Researcher: The target is a DUF6993 domain-containing protein from Microbacteriaceae, possibly just one domain of it, and the binder is a nanobody.

Target sequence: MVANGTAEQEKPFFDQVNGKLFASNGSANGRDIIDNLVASGFVKADMQVTPDKTSIGGNADSILFSVKIGDSCLLGQHGGAGYESSVQKALANGTCLIGKTRPIDW

Starting nanobody: QVQLVESGGGLVQVGGSLRLSCVVSGSDDDIILMGWYRQAPGKRREMVADIFQNGDANYAGSVKGRFTISRDNAKKTSYLQMNNVKPEDTGVYYCRLLSGSEYWGQGTQVTVSS

In silico complex, binder last:
């Protein structure tokens, strides 16, 4: 992990960390994803994640997750089609994701 | 209310091309991820392609090199250009968007005929 790095500088490490998780656990849930990022040195307070399940209780097709670094966001998605990521500017409200996110309260 | 309206589906011959569009209305929020999924009869819904707001795109292996996803952020529209279509591409194509909340379109039928 690059200390005090930008989102762009951190993206290769972000991808490596997530890639290793998903290679060993293709069914990783939101908690697994967040815990793995925390263990790798990303700041938990700067993270957001979507729920594991839809509002009607079925498993979500994919999980979107993020780490805010400065004014930018490391975004990731993982599901049946695999893993992908991007770096984007934070939204106007200062967050990386909007709408129904899951509280990270563990 | 957020609404997703797909268009462009229909009948296409093997080797032909088709362009799908999905227009999002009823939301002023930025859309983090727009995508297309498809479901063939008797199969699970599968991802075809998706695209982040900055243009970073990802594709299922079965369509890579043949399909291209793009988006117009100002119009809140995504496009799926389907080239060199195969019988395996037949199915209902669903527009999906994800901002934190997840929204799905009603689907548009694509049928590839030999």
């Amino acid at each position: 992990m690059v200390a005090n790095g930008t989102a762009e500088q951190e993206k290769p490490f972000f991808d490596q960390v997530n890639g290793k998780l998903f290679a060993s656990n293709g069914s990783a849930n939101g908690r697994d994803i967040i815990d793995n990022l925390v263990a790798s040195g990303f700041v938990k307070a700067d993270m957001q994640v979507t729920p594991d399940k839809t509002s009607i209780g079925g498993n979500a097709d994919s999980i979107l997750f993020s780490v805010k670094i400065g004014d930018s966001c490391l975004l990731g998605q993982h599901g049946g089609a695999g893993y992908e990521s991007s770096v984007q500017k934070a939204l106007a409200n200062g967050t990386c994701l909007i709408g129904k996110t899951r509280p990270i309260d563990w | 209310q957020v609404q997703l309206v797909e268009s462009g589906g229909g009948l296409v011959q093997v080797g032909g091309s088709l362009r799908l569009s999905c227009v999002v209305s009823g939301s002023d929020d930025d859309i983090i991820l727009m995508g297309w999924y498809r479901q063939a009869p008797g199969k699970r819904r599968e991802m075809v392609a998706d695209i982040f707001q900055n243009g970073d795109a990802n594709y299922a292996g079965s369509v890579k090199g043949r399909f291209t996803i793009s988006r117009d952020n100002a119009k809140k529209t995504s496009y799926l250009q389907m080239n060199n279509v195969k019988p395996e591409d037949t199915g209902v194509y669903y527009c999906r968007l994800l901002s934190g909340s997840e929204y799905w379109g009603q689907g548009t039928q694509v049928t590839v005929s030999s």

Where is the site?

Modeller: It spans target strands carrying Leu64, Leu75, Gln77 and Glu84 through Gln88, and loops carrying Asp61, Leu91 and Cys96 through Lys100. All three nanobody CDR loops and some framework residues touch it. Numbering is sequential along each chain, with no antibody scheme. Every structure and binding outcome here is a computer prediction, not a measurement. Each mutant is compared with the template, the best design so far.

Researcher: Does the Asn58Phe mutant, in CDR2, show enhanced affinity over the starting template?

Modeller: Yes, predicted affinity is enhanced. Both side chains rest against target Glu84, and binder Asp50 now does too. The ring probably covers more of the glutamate's carbon chain. Phe58 joins the template.

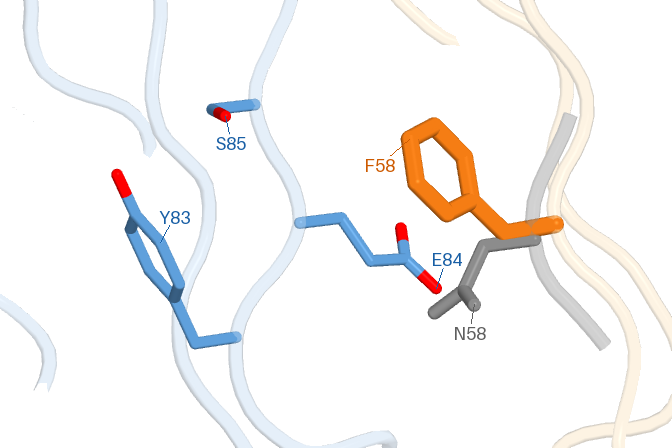
Asn58Phe, with the old side chain gray, the new one orange, and target Tyr83, Glu84 and Ser85 blue. Only one of the repeated predictions is pictured each time, with dashes for its possible hydrogen bonds; the discussion ignores those that don't recur across predictions.

Researcher: Is the nanobody a worse binder after Asp29Glu in CDR1?

Modeller: No, it is predicted to bind about the same. Either acid lies against target Ile98, so the extra methylene seems to matter little. The template keeps Asp29.

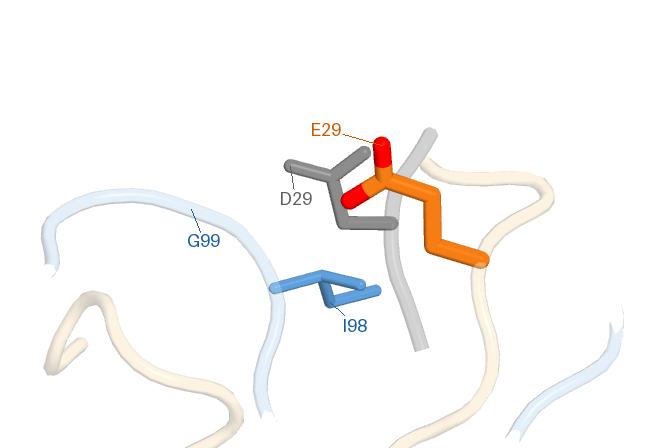
Asp29Glu beside target Ile98 and Gly99.

Researcher: Any binding benefit from Asn54Val in CDR2?

Modeller: Yes, a predicted benefit. Asparagine hydrogen-bonds to the target's Ser86 and Val87 backbone and touches its Gln88. Valine keeps only the Gln88 packing, so the contacts alone don't explain the gain. Perhaps those bonds barely repay the cost of stripping water from the amide. Val54 is carried forward.

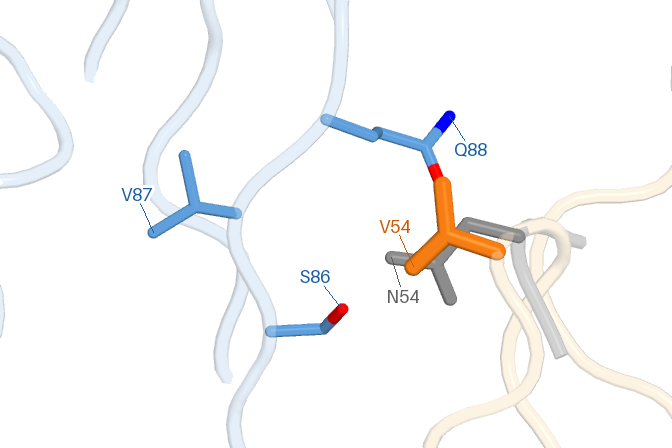
Asn54Val with target Ser86, Val87 and Gln88.

Researcher: Does Ile32Leu, in CDR1, cost us anything in binding?

Modeller: Yes, predicted binding drops. Isoleucine touches target Leu64 and Leu91, whereas leucine touches Leu91 and Leu97. The two are similarly hydrophobic, so the position of the branch probably determines the fit. Ile32 stays.

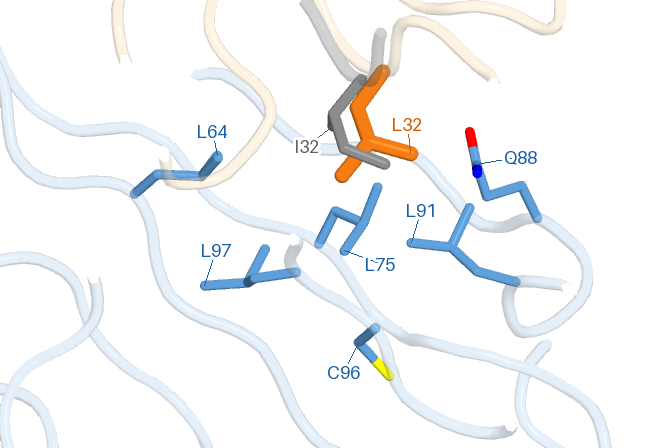
Ile32Leu among target Leu64, Leu75, Leu91 and Leu97.

Researcher: Does Gly100Ser, in CDR3, enhance affinity over the template?

Modeller: No, predicted affinity is greatly diminished. Glycine makes a backbone hydrogen bond with target Ile98, while serine leans on target Gly99 instead. Binder Ser99 also loses its backbone bond to target Ile98, binder Ser101 its bond to the target Lys100 backbone, and binder Ile32 its contact with target Leu91. Glycine may permit a loop shape that serine disturbs, and it stays.

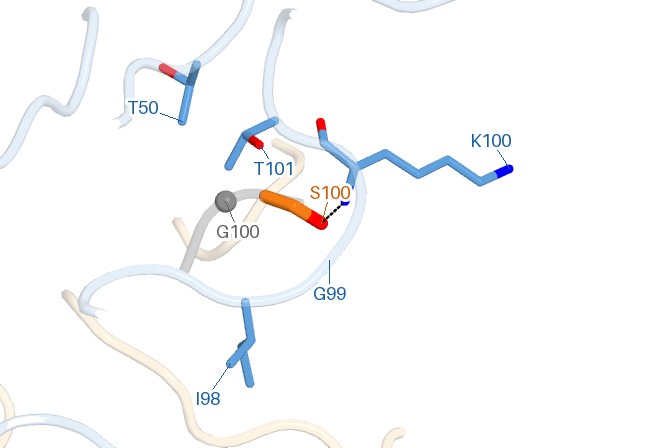
Gly100Ser near target Ile98, Gly99 and Lys100.

Researcher: Does the nanobody bind worse with Arg96Lys in CDR3?

Modeller: Yes, it is predicted to bind far worse. Arginine hydrogen-bonds to target Ser62 and Gln77. Lysine keeps only the Gln77 bond, although binder Trp104 gains contact with target Asp61. Positive charge alone appears to be no substitute for arginine's broad guanidinium group, so Arg96 remains.

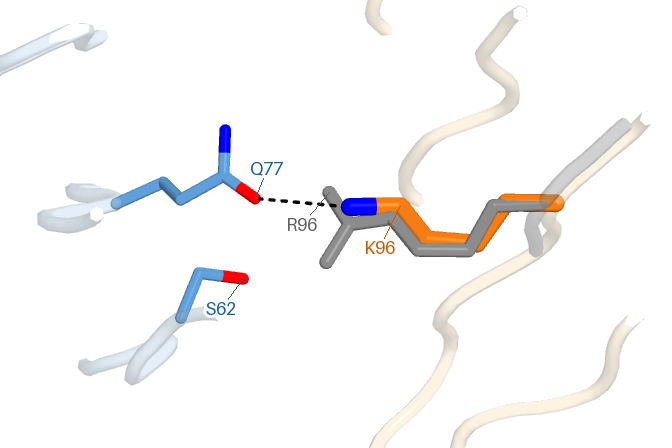
Arg96Lys with target Ser62 and Gln77.

Researcher: Is there any binding benefit from Leu33Glu in CDR1?

Modeller: None. It's a severe predicted liability. Leucine sits against target Gln77, and the mutant has no reliable bound arrangement from which to read new contacts. Burying a charge in place of a hydrophobic side chain is a plausible cause. Leu33 stays.

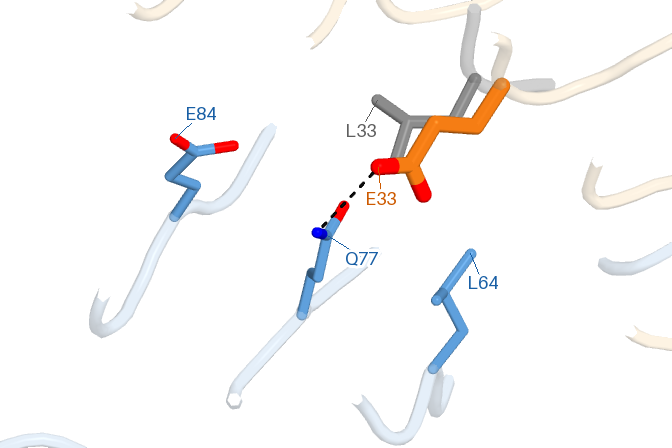
Leu33Glu near target Leu64, Gln77 and Glu84.

Researcher: Is there a binding cost to Glu102Ser in CDR3?

Modeller: Yes, much of the predicted binding is lost. Glutamate lies near the like charge of target Asp61, and serine makes no lasting target contact. Removing a repulsion would ordinarily help, so the contacts don't explain this result. The template retains Glu102.

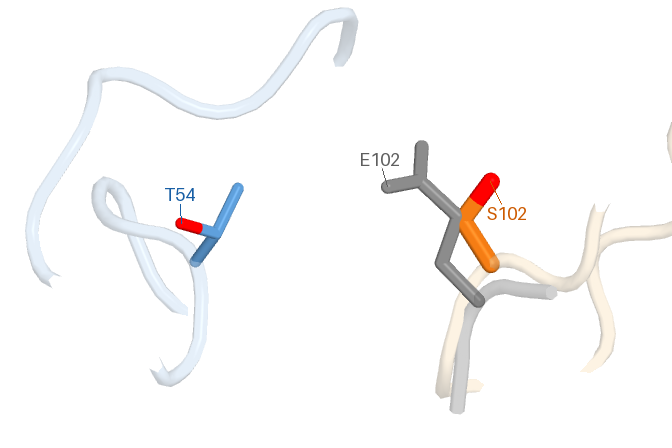
Glu102Ser with target Thr54.

Researcher: Does the Asp29Ile mutant show enhanced affinity?

Modeller: No, modelled affinity is diminished. Aspartate touches target Ile98, but isoleucine finds no stable partner. A hydrophobic neighbor on the target apparently doesn't ensure that a hydrophobic replacement will settle against it. Asp29 stays.

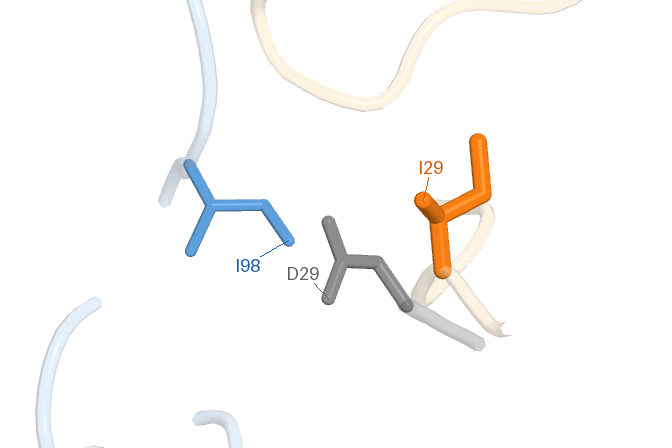
Asp29Ile with target Ile98.

Researcher: Is the nanobody a worse binder after Phe52Leu in CDR2?

Modeller: Yes, far worse in the prediction. Phenylalanine spreads across target Leu75, Glu84, Ser85 and Ser86, while the leucine mutant cannot be placed with confidence. A smaller, nonplanar side chain probably fails to cover that strand surface. Phe52 is kept.

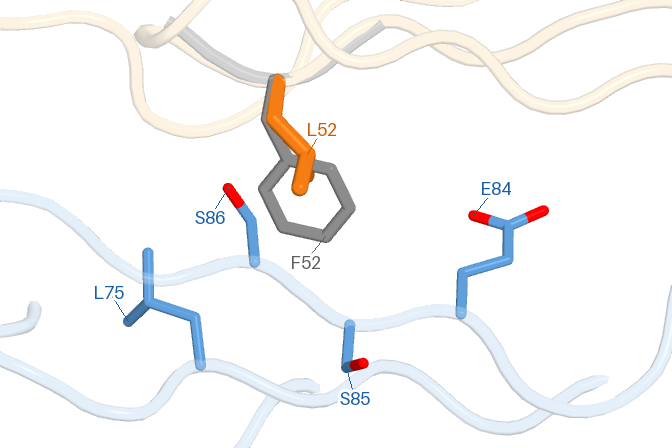
Phe52Leu laid onto the template's pose, with target Leu75, Glu84, Ser85 and Ser86.

Researcher: Any benefit to binding from Asp29Val?

Modeller: None. It's a predicted liability. Like isoleucine, valine gives up the contact with target Ile98 and forms no steady alternative. Since glutamate is tolerated, this position seems to prefer an acidic, or at least polar, residue. The template is unchanged.

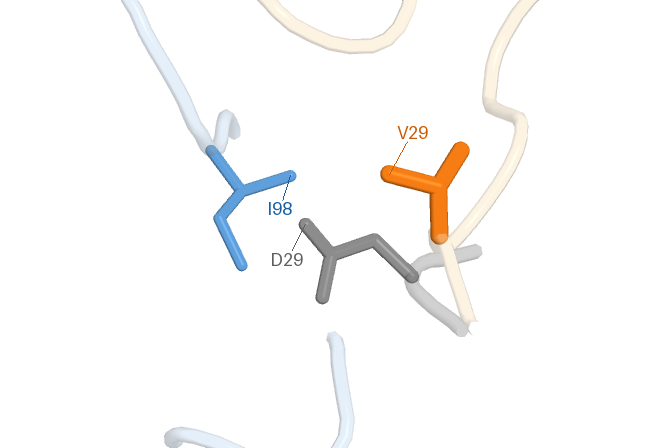
Asp29Val with target Ile98.

Researcher: Does Ser101Thr, in CDR3, cost us any binding?

Modeller: No cost; predicted binding holds. Both residues hydrogen-bond to the backbone of target Lys100, and the added methyl appears neither to help nor to obstruct. Ser101 remains in the template.

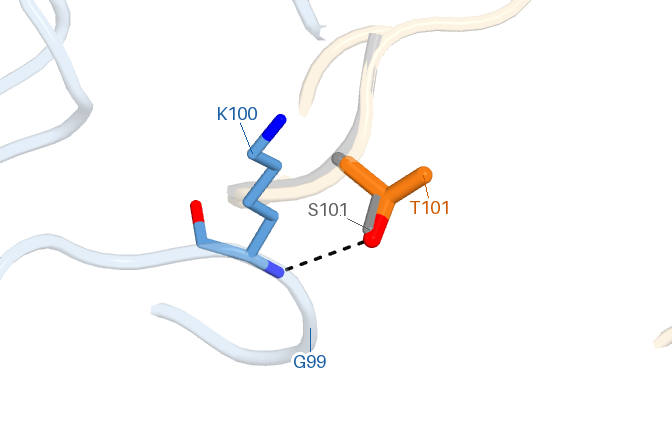
Ser101Thr beside target Gly99 and Lys100.

Researcher: Is affinity enhanced by Gln53Asn in CDR2?

Modeller: No, computed affinity is diminished. Glutamine hydrogen-bonds to target Gln88, which asparagine only grazes. The same amide on a chain one carbon shorter probably lacks the reach. Gln53 stays.

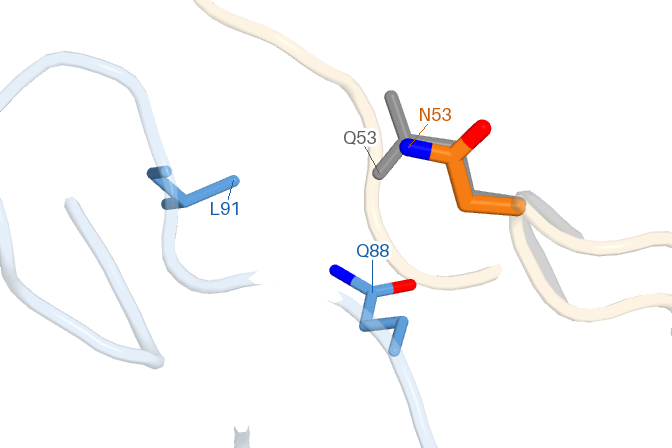
Gln53Asn near target Gln88 and Leu91.

Researcher: Does the Arg96Asn mutant bind worse than the template?

Modeller: Yes, it is expected to bind worse. Asparagine loses the bonds to target Ser62 and Gln77 and holds no steady contact, while binder Trp104 again meets target Asp61. Both replacements suggest that arginine's bridging matters, though the contacts don't explain why asparagine suffers less than lysine. Arg96 is retained.

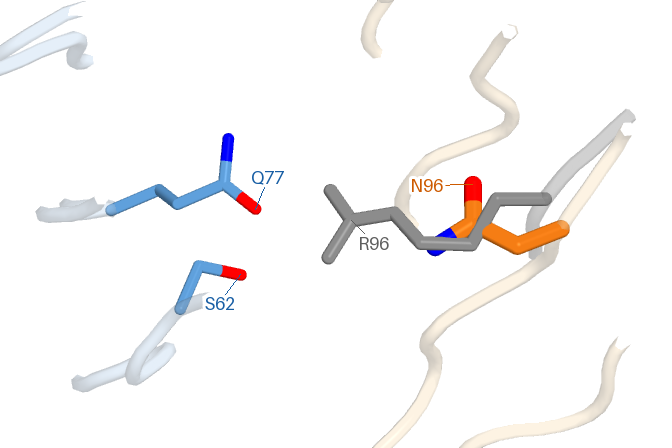
Arg96Asn with target Ser62 and Gln77.

Researcher: Does Phe52Asp bring any binding benefit?

Modeller: None. It's a major predicted liability, and no trustworthy complex emerges. Where the ring covers target Leu75 and Glu84 through Ser86, aspartate would offer little surface and put a negative charge near that glutamate. Either could contribute. Phe52 stays.

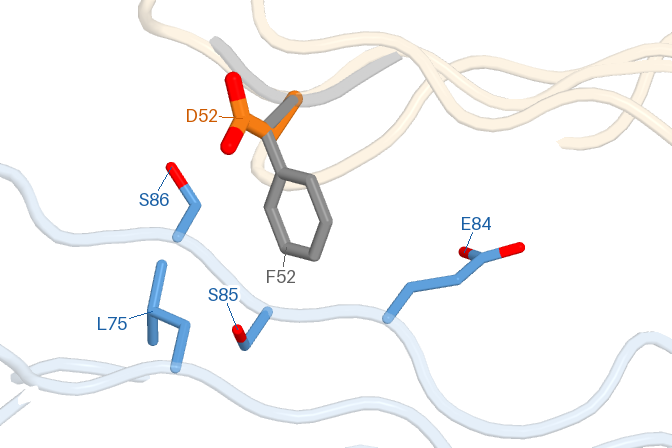
Phe52Asp laid onto the template's pose, with target Leu75, Glu84, Ser85 and Ser86.

Researcher: Does Phe52Tyr cost anything in binding?

Modeller: Yes, predicted binding falls sharply. Tyrosine hydrogen-bonds to target Gln77 and Glu84, but of the ring's packing partners only Ser86 remains. Binder Gln53 loses its bond to target Gln88, while binder Ser99 gains packing against target Ile98. Accommodating the hydroxyl may displace the ring. With leucine and aspartate, this suggests a need for a flat, nonpolar side chain, and the template keeps Phe52.

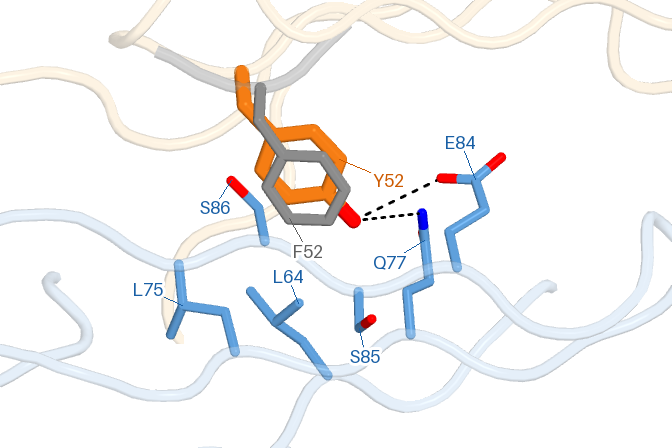
Phe52Tyr among target Leu75, Gln77, Glu84, Ser85 and Ser86.

Researcher: Does the Leu98Phe mutant, in CDR3, show enhanced affinity over the template?

Modeller: Yes, modelled affinity is enhanced. Phenylalanine keeps leucine's contact with target Leu64 and also reaches target Thr50, while binder Tyr37 comes against target Asp61. Binder Gly100 loses its backbone bond to target Ile98, so that bond alone seems dispensable. The larger ring probably fills available space, and Phe98 joins the template.

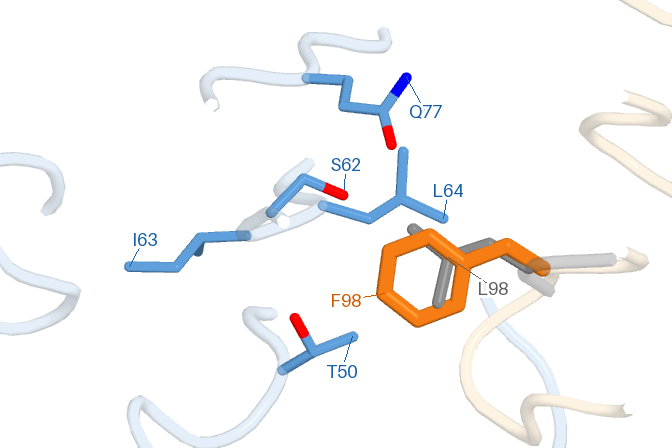
Leu98Phe near target Thr50, Ser62 and Leu64.

Researcher: Is the nanobody a worse binder after Ile32Tyr?

Modeller: Yes, it is predicted to bind much worse. In this template, isoleucine touches target Leu75 and Leu91. Tyrosine keeps both, adds target Cys96 and Leu97, and hydrogen-bonds to that cysteine's backbone. However, binder Ser99 loses its backbone bond to target Ile98, perhaps because the bulky ring shifts the target loop. As with leucine, shape seems to matter here, and Ile32 stays.

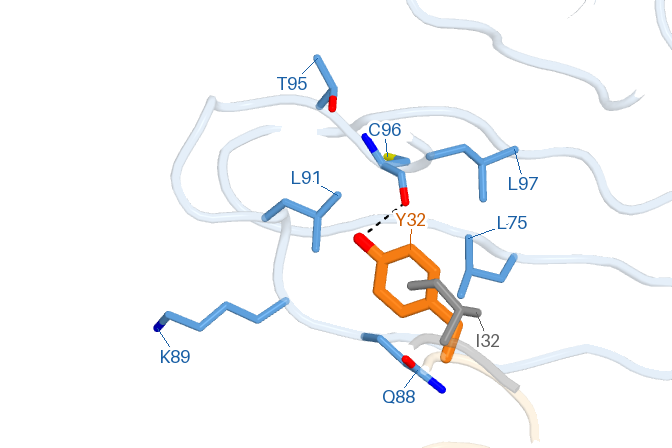
Ile32Tyr among target Leu75, Leu91, Cys96 and Leu97.

Researcher: Any binding benefit from Phe58Ser?

Modeller: None. It's a large predicted liability. Phenylalanine lies against target Glu84, whereas the serine mutant's placement is too uncertain to interpret. Asparagine and serine both trail phenylalanine, which suggests that broad packing suits this spot better than a small polar group. Phe58 remains.

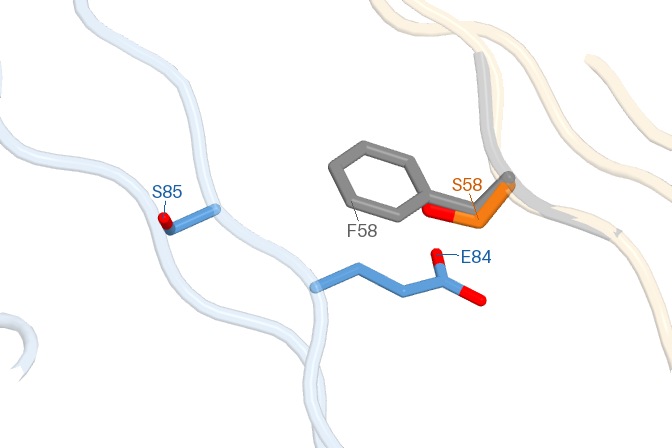
Phe58Ser laid onto the template's pose, with target Glu84 and Ser85.

Researcher: Which design comes out best overall?

Modeller: The one carrying Asn54Val, Asn58Phe and Leu98Phe. It is predicted to bind far better than the starting nanobody, and its interface is modelled with confidence.

Final sequence: QVQLVESGGGLVQVGGSLRLSCVVSGSDDDIILMGWYRQAPGKRREMVADIFQVGDAFYAGSVKGRFTISRDNAKKTSYLQMNNVKPEDTGVYYCRLFSGSEYWGQGTQVTVSS

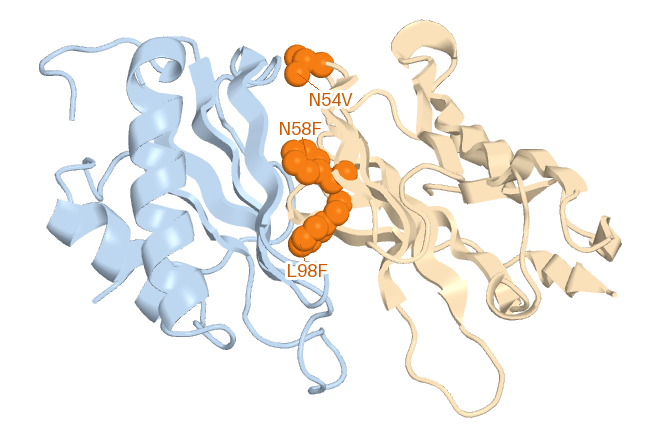
The final complex, with the target pale blue, the binder pale orange, and the side chains of binder Val54, Phe58 and Phe98 as orange spheres.

Researcher: What does this target want from a binder?

Modeller: The predictions favor well-fitted nonpolar side chains over its strands, even where the target residue is polar. Binder Phe52 covers target Leu75 and Glu84 through Ser86. Binder Leu33, Val54 and Phe58 meet target Gln77, Gln88 and Glu84, respectively. Binder Phe98 spans target Thr50 and Leu64, and binder Ile32 fits against target Leu75 and Leu91.

They also favor polar groups with enough reach: binder Arg96 for target Ser62 and Gln77, and binder Gln53 for target Gln88. Along the target loop from Ile98 to Lys100, CDR3 does best with glycine at 100 and accepts serine or threonine at 101. An acid is preferred at binder position 29, and binder Glu102 is worth keeping despite the nearby like charge.

In the binder, the predictions argue against changing Phe52, putting a small polar residue at 58 or an acid at 33, shortening 53 or 96, and placing branched hydrophobic residues at 29. They also disfavor leucine at 32, and tyrosine at either 32 or 52, where new hydrogen bonds come with the loss of existing contacts.